Biochemist: What surface does this minibinder cover on its target, a MOSC domain-containing protein from Pseudomonadota?

The target sequence is: MSGRLGGIARHDRPRGAVETLDHVSVSRELGVRGDLRGAIRPGKSGRRQVSLIEAESWQAALAALQLSADQWLPWHVRRANLLVEGIRLPREAGKVIAIGSTLRIETTCECDPCSRMDEILPGLKLALMLDWRGGVLGRVLTDGEIAIGDEVRIEE

The starting binder is: SKSADDDEFERKMKELERAGGKDERKVESLEELMASDDEHDRKVGLNLVQIMIEMAKEKKRAQ

Predicted complex (target, then binder):
Amino acid sequence: MSGRLGGIARHDRPRGAVETLDHVSVSRELGVRGDLRGAIRPGKSGRRQVSLIEAESWQAALAALQLSADQWLPWHVRRANLLVEGIRLPREAGKVIAIGSTLRIETTCECDPCSRMDEILPGLKLALMLDWRGGVLGRVLTDGEIAIGDEVRIEE
Amino acid sequence: SKSADDDEFERKMKELERAGGKDERKVESLEELMASDDEHDRKVGLNLVQIMIEMAKEKKRAQ
């Protein structure tokens, strides 16, 4: 069972504009290149280094709020780094997500939605809380160059 | 219809209470959605209470 990488996003400052990319370098030292949270800060574990969200989870959250297709918001409103399509990410720590030929990301925990989601759409936080719809966090195990369309697999 | 939505809401609220997930603050906001004349608002209210039910059941299984 495999999915594909459907989106790449980064932001270089808190609450700053999101930049979407067709490809990017991802490394143990810097995470998604250019992303504010990518470099592991002194004294931190890197538990939040990279965030991933399932396209299906975003779609389900917006559908719960009764948005029609022309009212939908793009996935990067969630401010996650990586959008995956057609695959269910592990809901537990210590699993390995493989993207493209070399990138490997170890899962760490759920990416809990914060109250700012309700500033965007009332009810969005609650809609994202079910079944880790808000995303999965991880840290980079093996560096890689990734591009939209790359295969996504769960190893181990 | 609004009457059918009210009936469904009452059923879901009883299910939520049985699952141990009822929260008085959330009940007030759900009731505001269900009071709306807009069918979309009522559907959102029903969907949100269903999400609360599912989360409450997941919490009980983990205990």
């Amino acid at each position: 069972m495999s999915g594909r990488l459907g989106g790449i996003a980064r932001h270089d400052r808190p609450r700053g504009a999101v930049e979407t990319l067709d490809h990017v370098s991802v490394s143990r030292e810097l995470g998604v290149r250019g992303d504010l949270r990518g470099a592991i800060r002194p004294g931190k574990s890197g538990r939040r280094q990279v965030s991933l969200i399932e396209a299906e989870s975003w779609q389900a959250a917006l559908a719960a709020l009764q948005l029609s297709a022309d009212q939908w918001l793009p996935w990067h409103v969630r401010r996650a780094n990586l959008l995956v399509e057609g695959i269910r990410l592990p809901r537990e720590a210590g699993k390995v997500i493989a993207i493209g030929s070399t990138l490997r990301i170890e899962t760490t925990c759920e990416c809990d939605p914060c109250s700012r989601m309700d500033e965007i759409l009332p009810g969005l936080k609650l809609a994202l809380m079910l079944d880790w719809r808000g995303g999965v966090l991880g840290r980079v195990l093996t560096d890689g160059e990734i591009a939209i369309g790359d295969e996504v697999r769960i190893e181990e | 219809s609004k009457s059918a939505d009210d009936d469904e809401f009452e059923r879901k609220m009883k299910e939520l209470e049985r699952a141990g997930g009822k929260d008085e603050r959330k009940v007030e906001s759900l009731e505001e959605l269900m009071a709306s004349d807009d069918e979309h608002d009522r559907k959102v209210g029903l969907n949100l209470v269903q999400i609360m039910i599912e989360m409450a059941k997941e919490k009980k299984r983990a205990q």

Structural biologist: A largely hydrophobic patch, formed by target A64, L65 and Q66 together with L126, A127, M129 and L130. The binder lays its third helix across it. All structures and binding outcomes here are computed, not measured.

Biochemist: What does the binder mutation L48S do?

Structural biologist: Predicted binding is much weaker. L48, on helix 3, rests against target L126, and with serine the binder has no reliable placement. A small polar side chain probably cannot replace that contact between leucines.

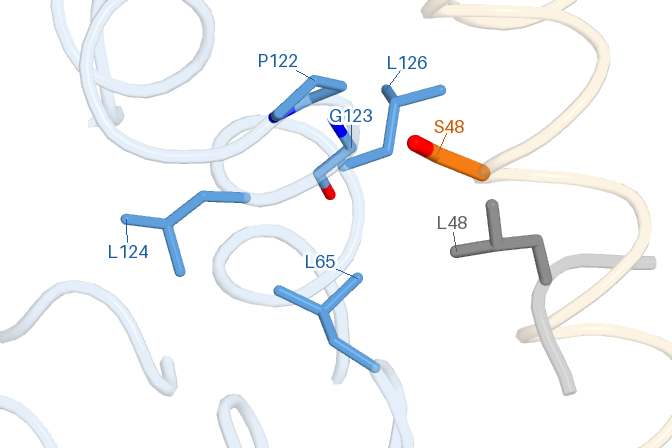
L48S near target L65, P122, G123, L124 and L126, with the old side chain gray, the new one orange and target residues blue. The close-ups each come from a single predicted structure, whose polar contacts are dashed; the description keeps to bonds found in a majority of the models.

Biochemist: And V44H/E58M?

Structural biologist: This variant is a far poorer predicted binder. V44 sits against target L65 and Q66, while E58 only grazes L130. Histidine may be too large or polar for the valine's place, but the new arrangement is uncertain and neither mutation is isolated.

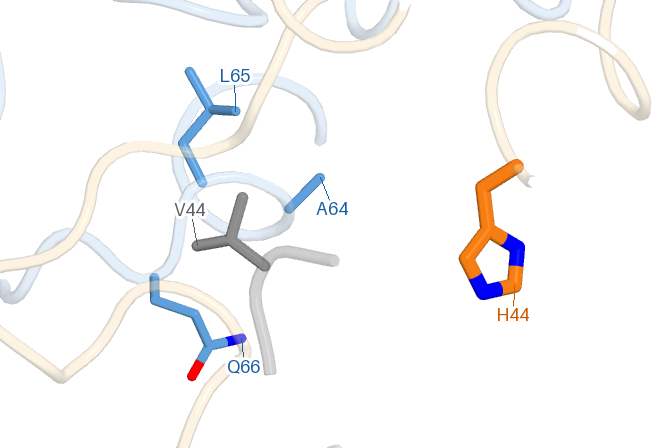
V44H laid onto the earlier design's pose, beside target A64, L65 and Q66.

Biochemist: How about K43Y/N47V?

Structural biologist: It is predicted to be strongly deleterious. K43 leans on target Q66, and N47 hydrogen-bonds to the backbone of target A64. Valine's side chain cannot make that bond, which may contribute to the lack of a convincing complex, though the tyrosine could too.

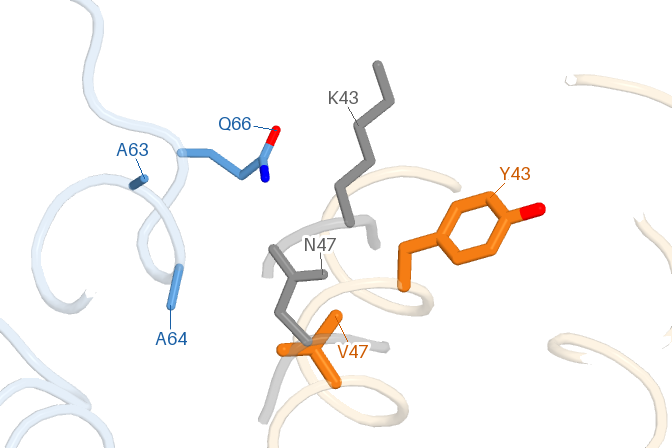
K43Y/N47V laid onto the earlier pose, with target A63, A64 and Q66.

Biochemist: What happens with N47M/L48Y?

Structural biologist: Predicted binding is far weaker, with no clear docking. Methionine lacks the amide that bonds to target A64, and tyrosine puts a bulky ring where leucine meets target L126. Either could be responsible.

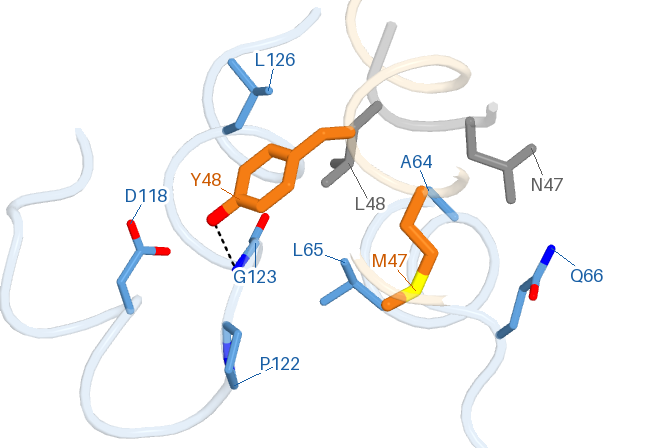
N47M/L48Y with target A64, L65, Q66, D118, P122, G123 and L126.

Biochemist: And N47K/E58H?

Structural biologist: Again a much poorer predicted binder, and its position is unresolved. Long, charged lysine is probably a poor substitute for asparagine's short reach to the target A64 backbone, but the histidine, replacing a glutamate near target L130, may share the blame.

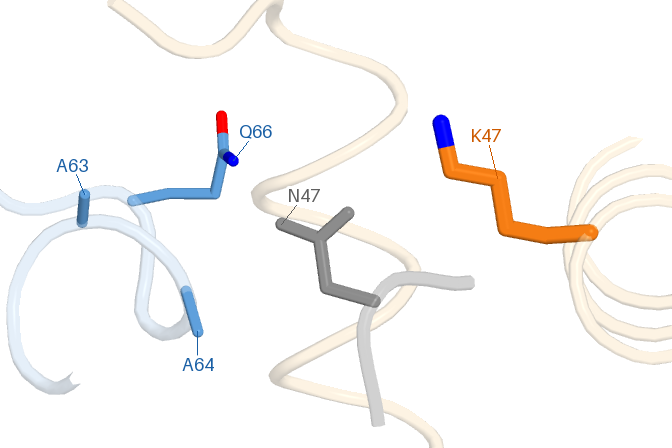
N47K laid onto the earlier pose, near target A63, A64 and Q66.

Biochemist: What about H40Q?

Structural biologist: It is predicted to be neutral, so the starting design remains the running best. Histidine and glutamine both merely brush target Q66, suggesting little is at stake in this polar exchange.

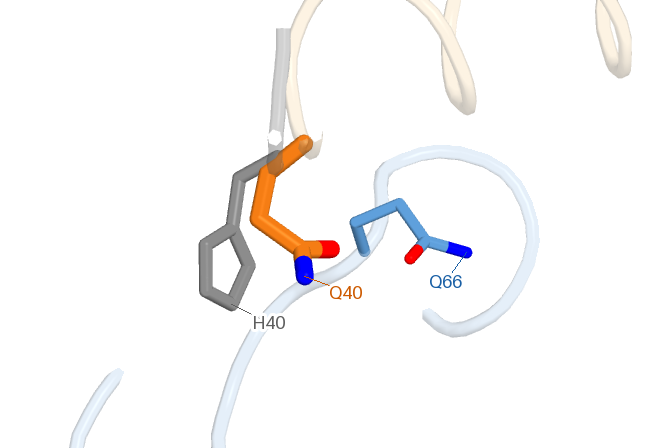
H40Q beside target Q66.

Biochemist: How does L48H fare?

Structural biologist: Predicted binding is much weaker, and no dependable complex emerges. Histidine offers more bulk than serine, yet neither replaces leucine against target L126. I infer that this spot needs a nonpolar, aliphatic shape.

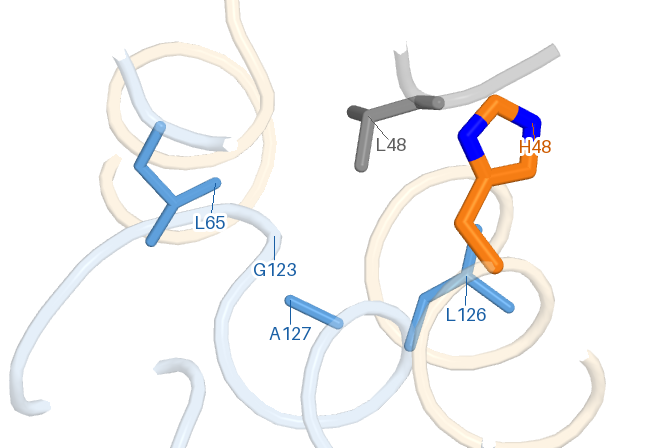
L48H laid onto the earlier pose, among target L65, G123, L126 and A127.

Biochemist: And M55R?

Structural biologist: That is predicted to be deleterious. M55 lies against target M129 and L130, whereas the arginine variant cannot be placed with confidence. Arginine is also long and flexible, but its charge probably suits those greasy neighbours less well.

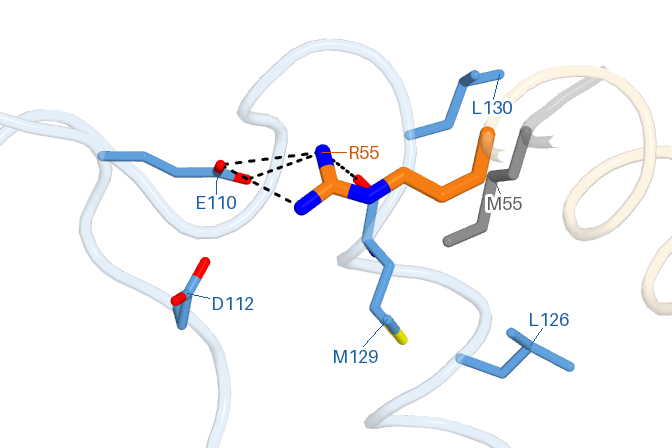
M55R with target E110, D112, L126, M129 and L130.

Biochemist: What does H40Y give?

Structural biologist: A poorer predicted binder, without a settled pose. Histidine's light touch on target Q66 explains little, though the tolerance of glutamine hints that the larger ring is the difficulty.

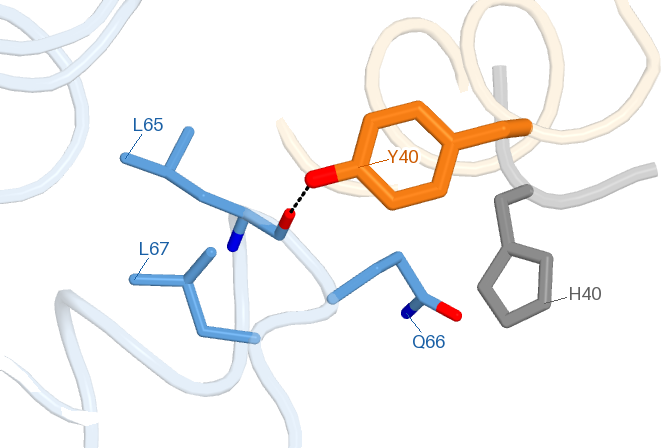
H40Y near target L65, Q66 and L67.

Biochemist: How about E58D?

Structural biologist: Predicted binding is stronger, and this becomes the running best. Aspartate keeps the negative charge on a shorter side chain. Both residues only skim target L130, so the contacts do not explain the gain.

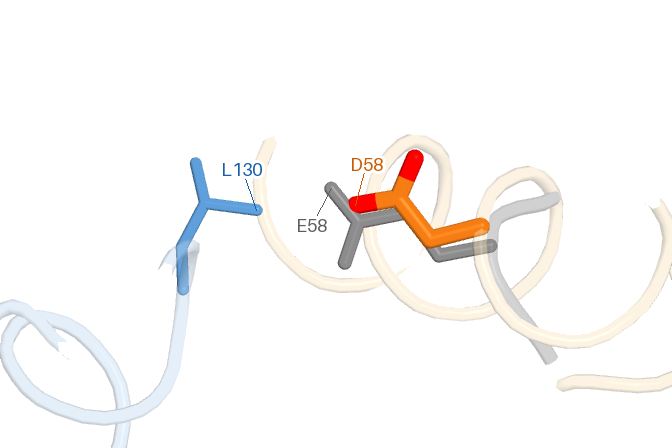
E58D beside target L130.

Biochemist: With E58D carried forward, what does V44L/I51Y do?

Structural biologist: It is predicted to be highly deleterious, leaving the docking uncertain. V44 meets target L65 and Q66, and I51 nestles against L126, A127 and L130. Both replacements are larger, so crowding at either site is plausible.

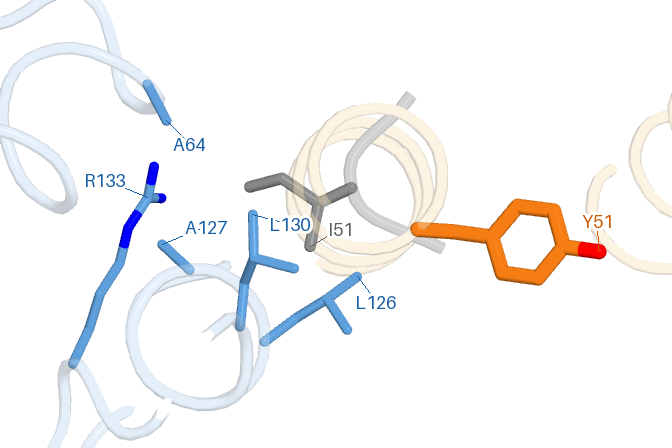
I51Y laid onto the earlier pose, with target A64, L126, A127, L130 and R133.

Biochemist: And D6N?

Structural biologist: The variant is a better predicted binder, so D6N joins E58D in the running best. It removes a negative charge from helix 1. Neither residue makes a lasting contact with the target, which leaves the reason open.

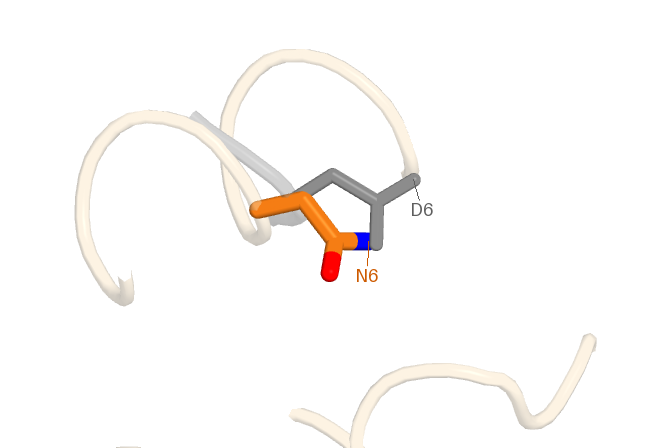
D6N, with no target residue close enough to draw.

Biochemist: What happens with M52F?

Structural biologist: Predicted binding is far weaker. M52 touches target L126; phenylalanine reaches both L126 and L130, and the binder shifts. Binder K26, S29 and L30 come against L126, while K43 and V44 leave target Q66 and N47 stops packing against A64. The rigid ring may force a less favorable seating despite the new contacts.

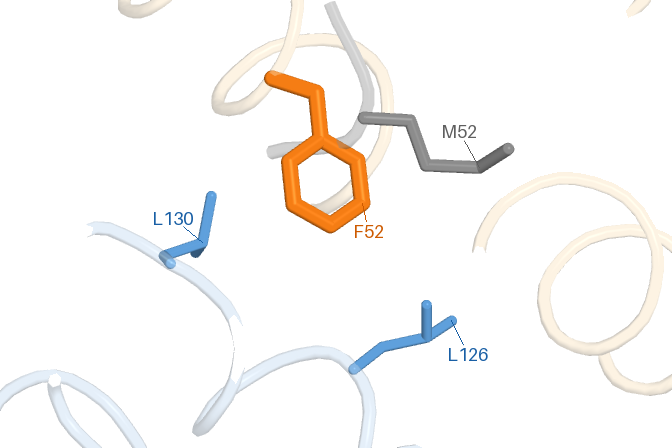
M52F with target L126 and L130.

Biochemist: And M52A?

Structural biologist: It is predicted to be deleterious, though less severely. Alanine loses the steady contact with target L126. Taken with phenylalanine, this suggests that methionine supplies a useful mix of reach and flexibility.

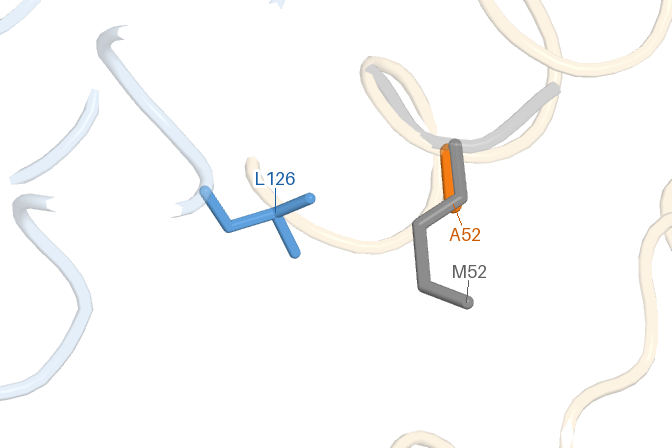
M52A beside target L126.

Biochemist: What about E32R/D41T?

Structural biologist: Predicted binding is much stronger, and both mutations enter the running best. Neither original acid engages the target consistently. Now T41, on helix 3, rests on target P122, while R32, on helix 2, lies near target K125, a pairing of like charges that should not help in itself.

The binder also shifts. Its R25 forms a salt bridge with target D112 and lies against M129, and its K26 meets L126. Binder K43 and V44 give up their packing against Q66, as N47 does against A64. Recruiting helix 2 with a salt bridge may explain the gain, but neither mutation can be credited alone.

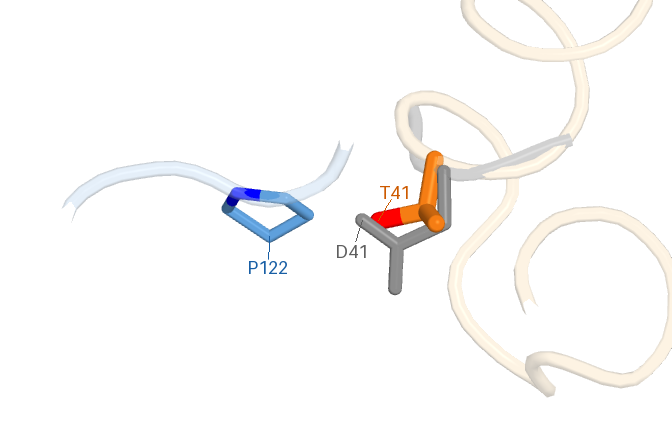
D41T beside target P122, with the old binder laid onto the new pose.

Biochemist: How does I51N fare on that background?

Structural biologist: It is a poorer predicted binder. In the shifted pose I51 sits against target A64, whereas asparagine only grazes A64 and L130. Binder M55 gains contact with target D131, apparently too little to offset the lost hydrophobic packing.

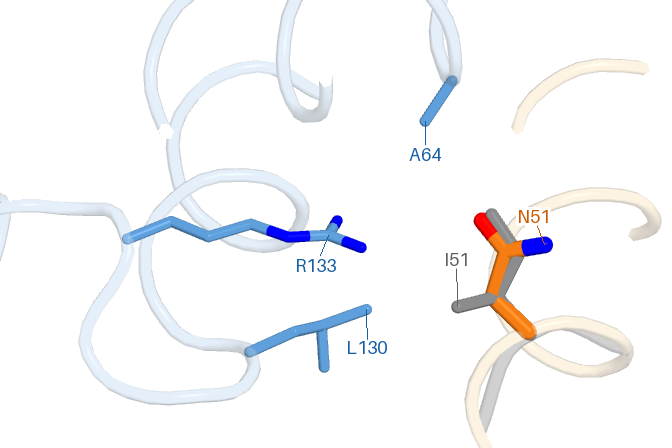
I51N with target A64, L130 and R133.

Biochemist: And H40T?

Structural biologist: Predicted binding is essentially unchanged, and the running best keeps histidine. H40 now hydrogen-bonds to the backbone of target L65, while threonine has no persistent contact, so that bond seems dispensable.

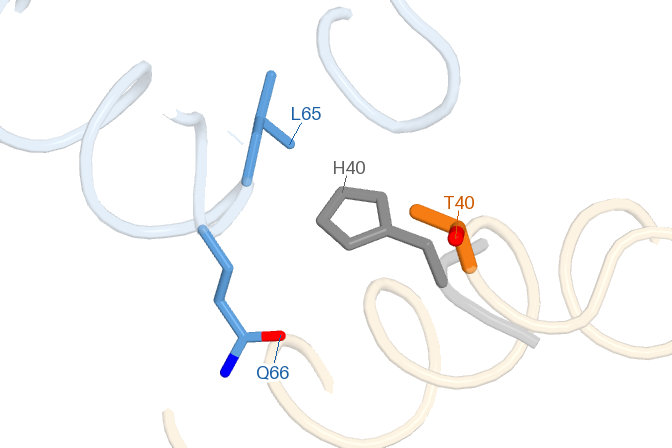
H40T near target L65 and Q66.

Biochemist: What does K43H do?

Structural biologist: It is predicted to be neutral and is not kept. Lysine and histidine each just brush target Q66, consistent with a peripheral position in this pose.

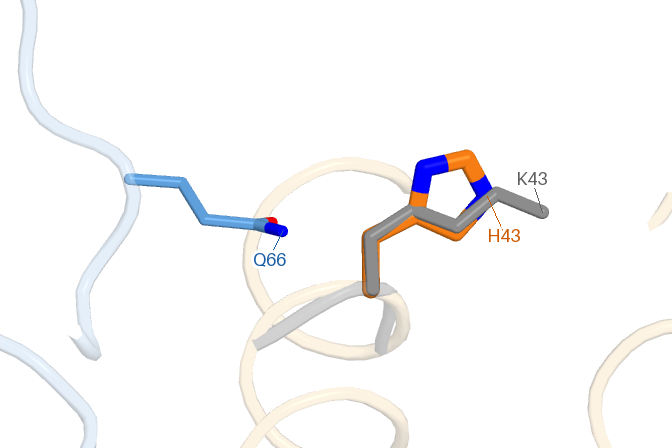
K43H beside target Q66.

Biochemist: Which design is best overall?

Structural biologist: D6N/E32R/D41T/E58D, a far better predicted binder than the start, with a confidently modelled interface.

Its sequence is: SKSADNDEFERKMKELERAGGKDERKVESLERLMASDDEHTRKVGLNLVQIMIEMAKDKKRAQ

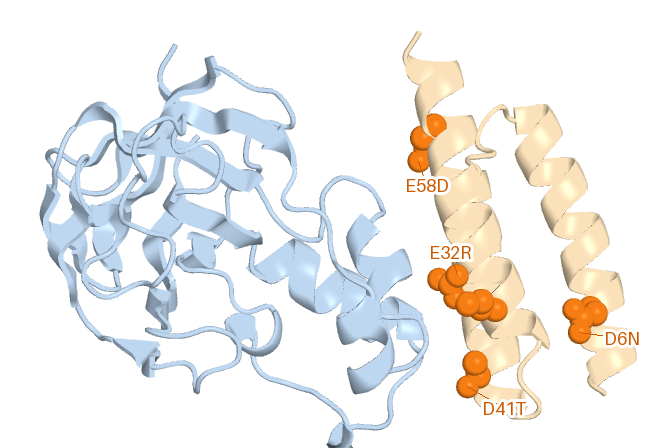
The whole final complex, with the target pale blue, the binder pale orange and the side chains of D6N/E32R/D41T/E58D as orange spheres.

Biochemist: So what does this target want from a binder?

Structural biologist: The predictions favor aliphatic side chains and flexible methionines along helix 3. In the final pose, binder L48 covers target L126 and A127, I51 meets A64, M52 and M55 meet L130, and V44 meets L65. Binder N47 adds a hydrogen bond to the A64 backbone, though the case for V44 and N47 rests on paired mutations.

They also favor support from helix 2, with binder R25 pairing with target D112, binder K26, S29 and L30 gathered around target L126, and binder L33 against target G123. Binder R32 and T41 are favored as a pair, and N6 and D58 for reasons the contacts leave unclear. Position 40 accepts modest polar replacements, and 43 accepts histidine.

What they disfavor is a polar or charged residue at 48, 51 or 55, tyrosine at 40, and either a bulky ring or a very short side chain at 52.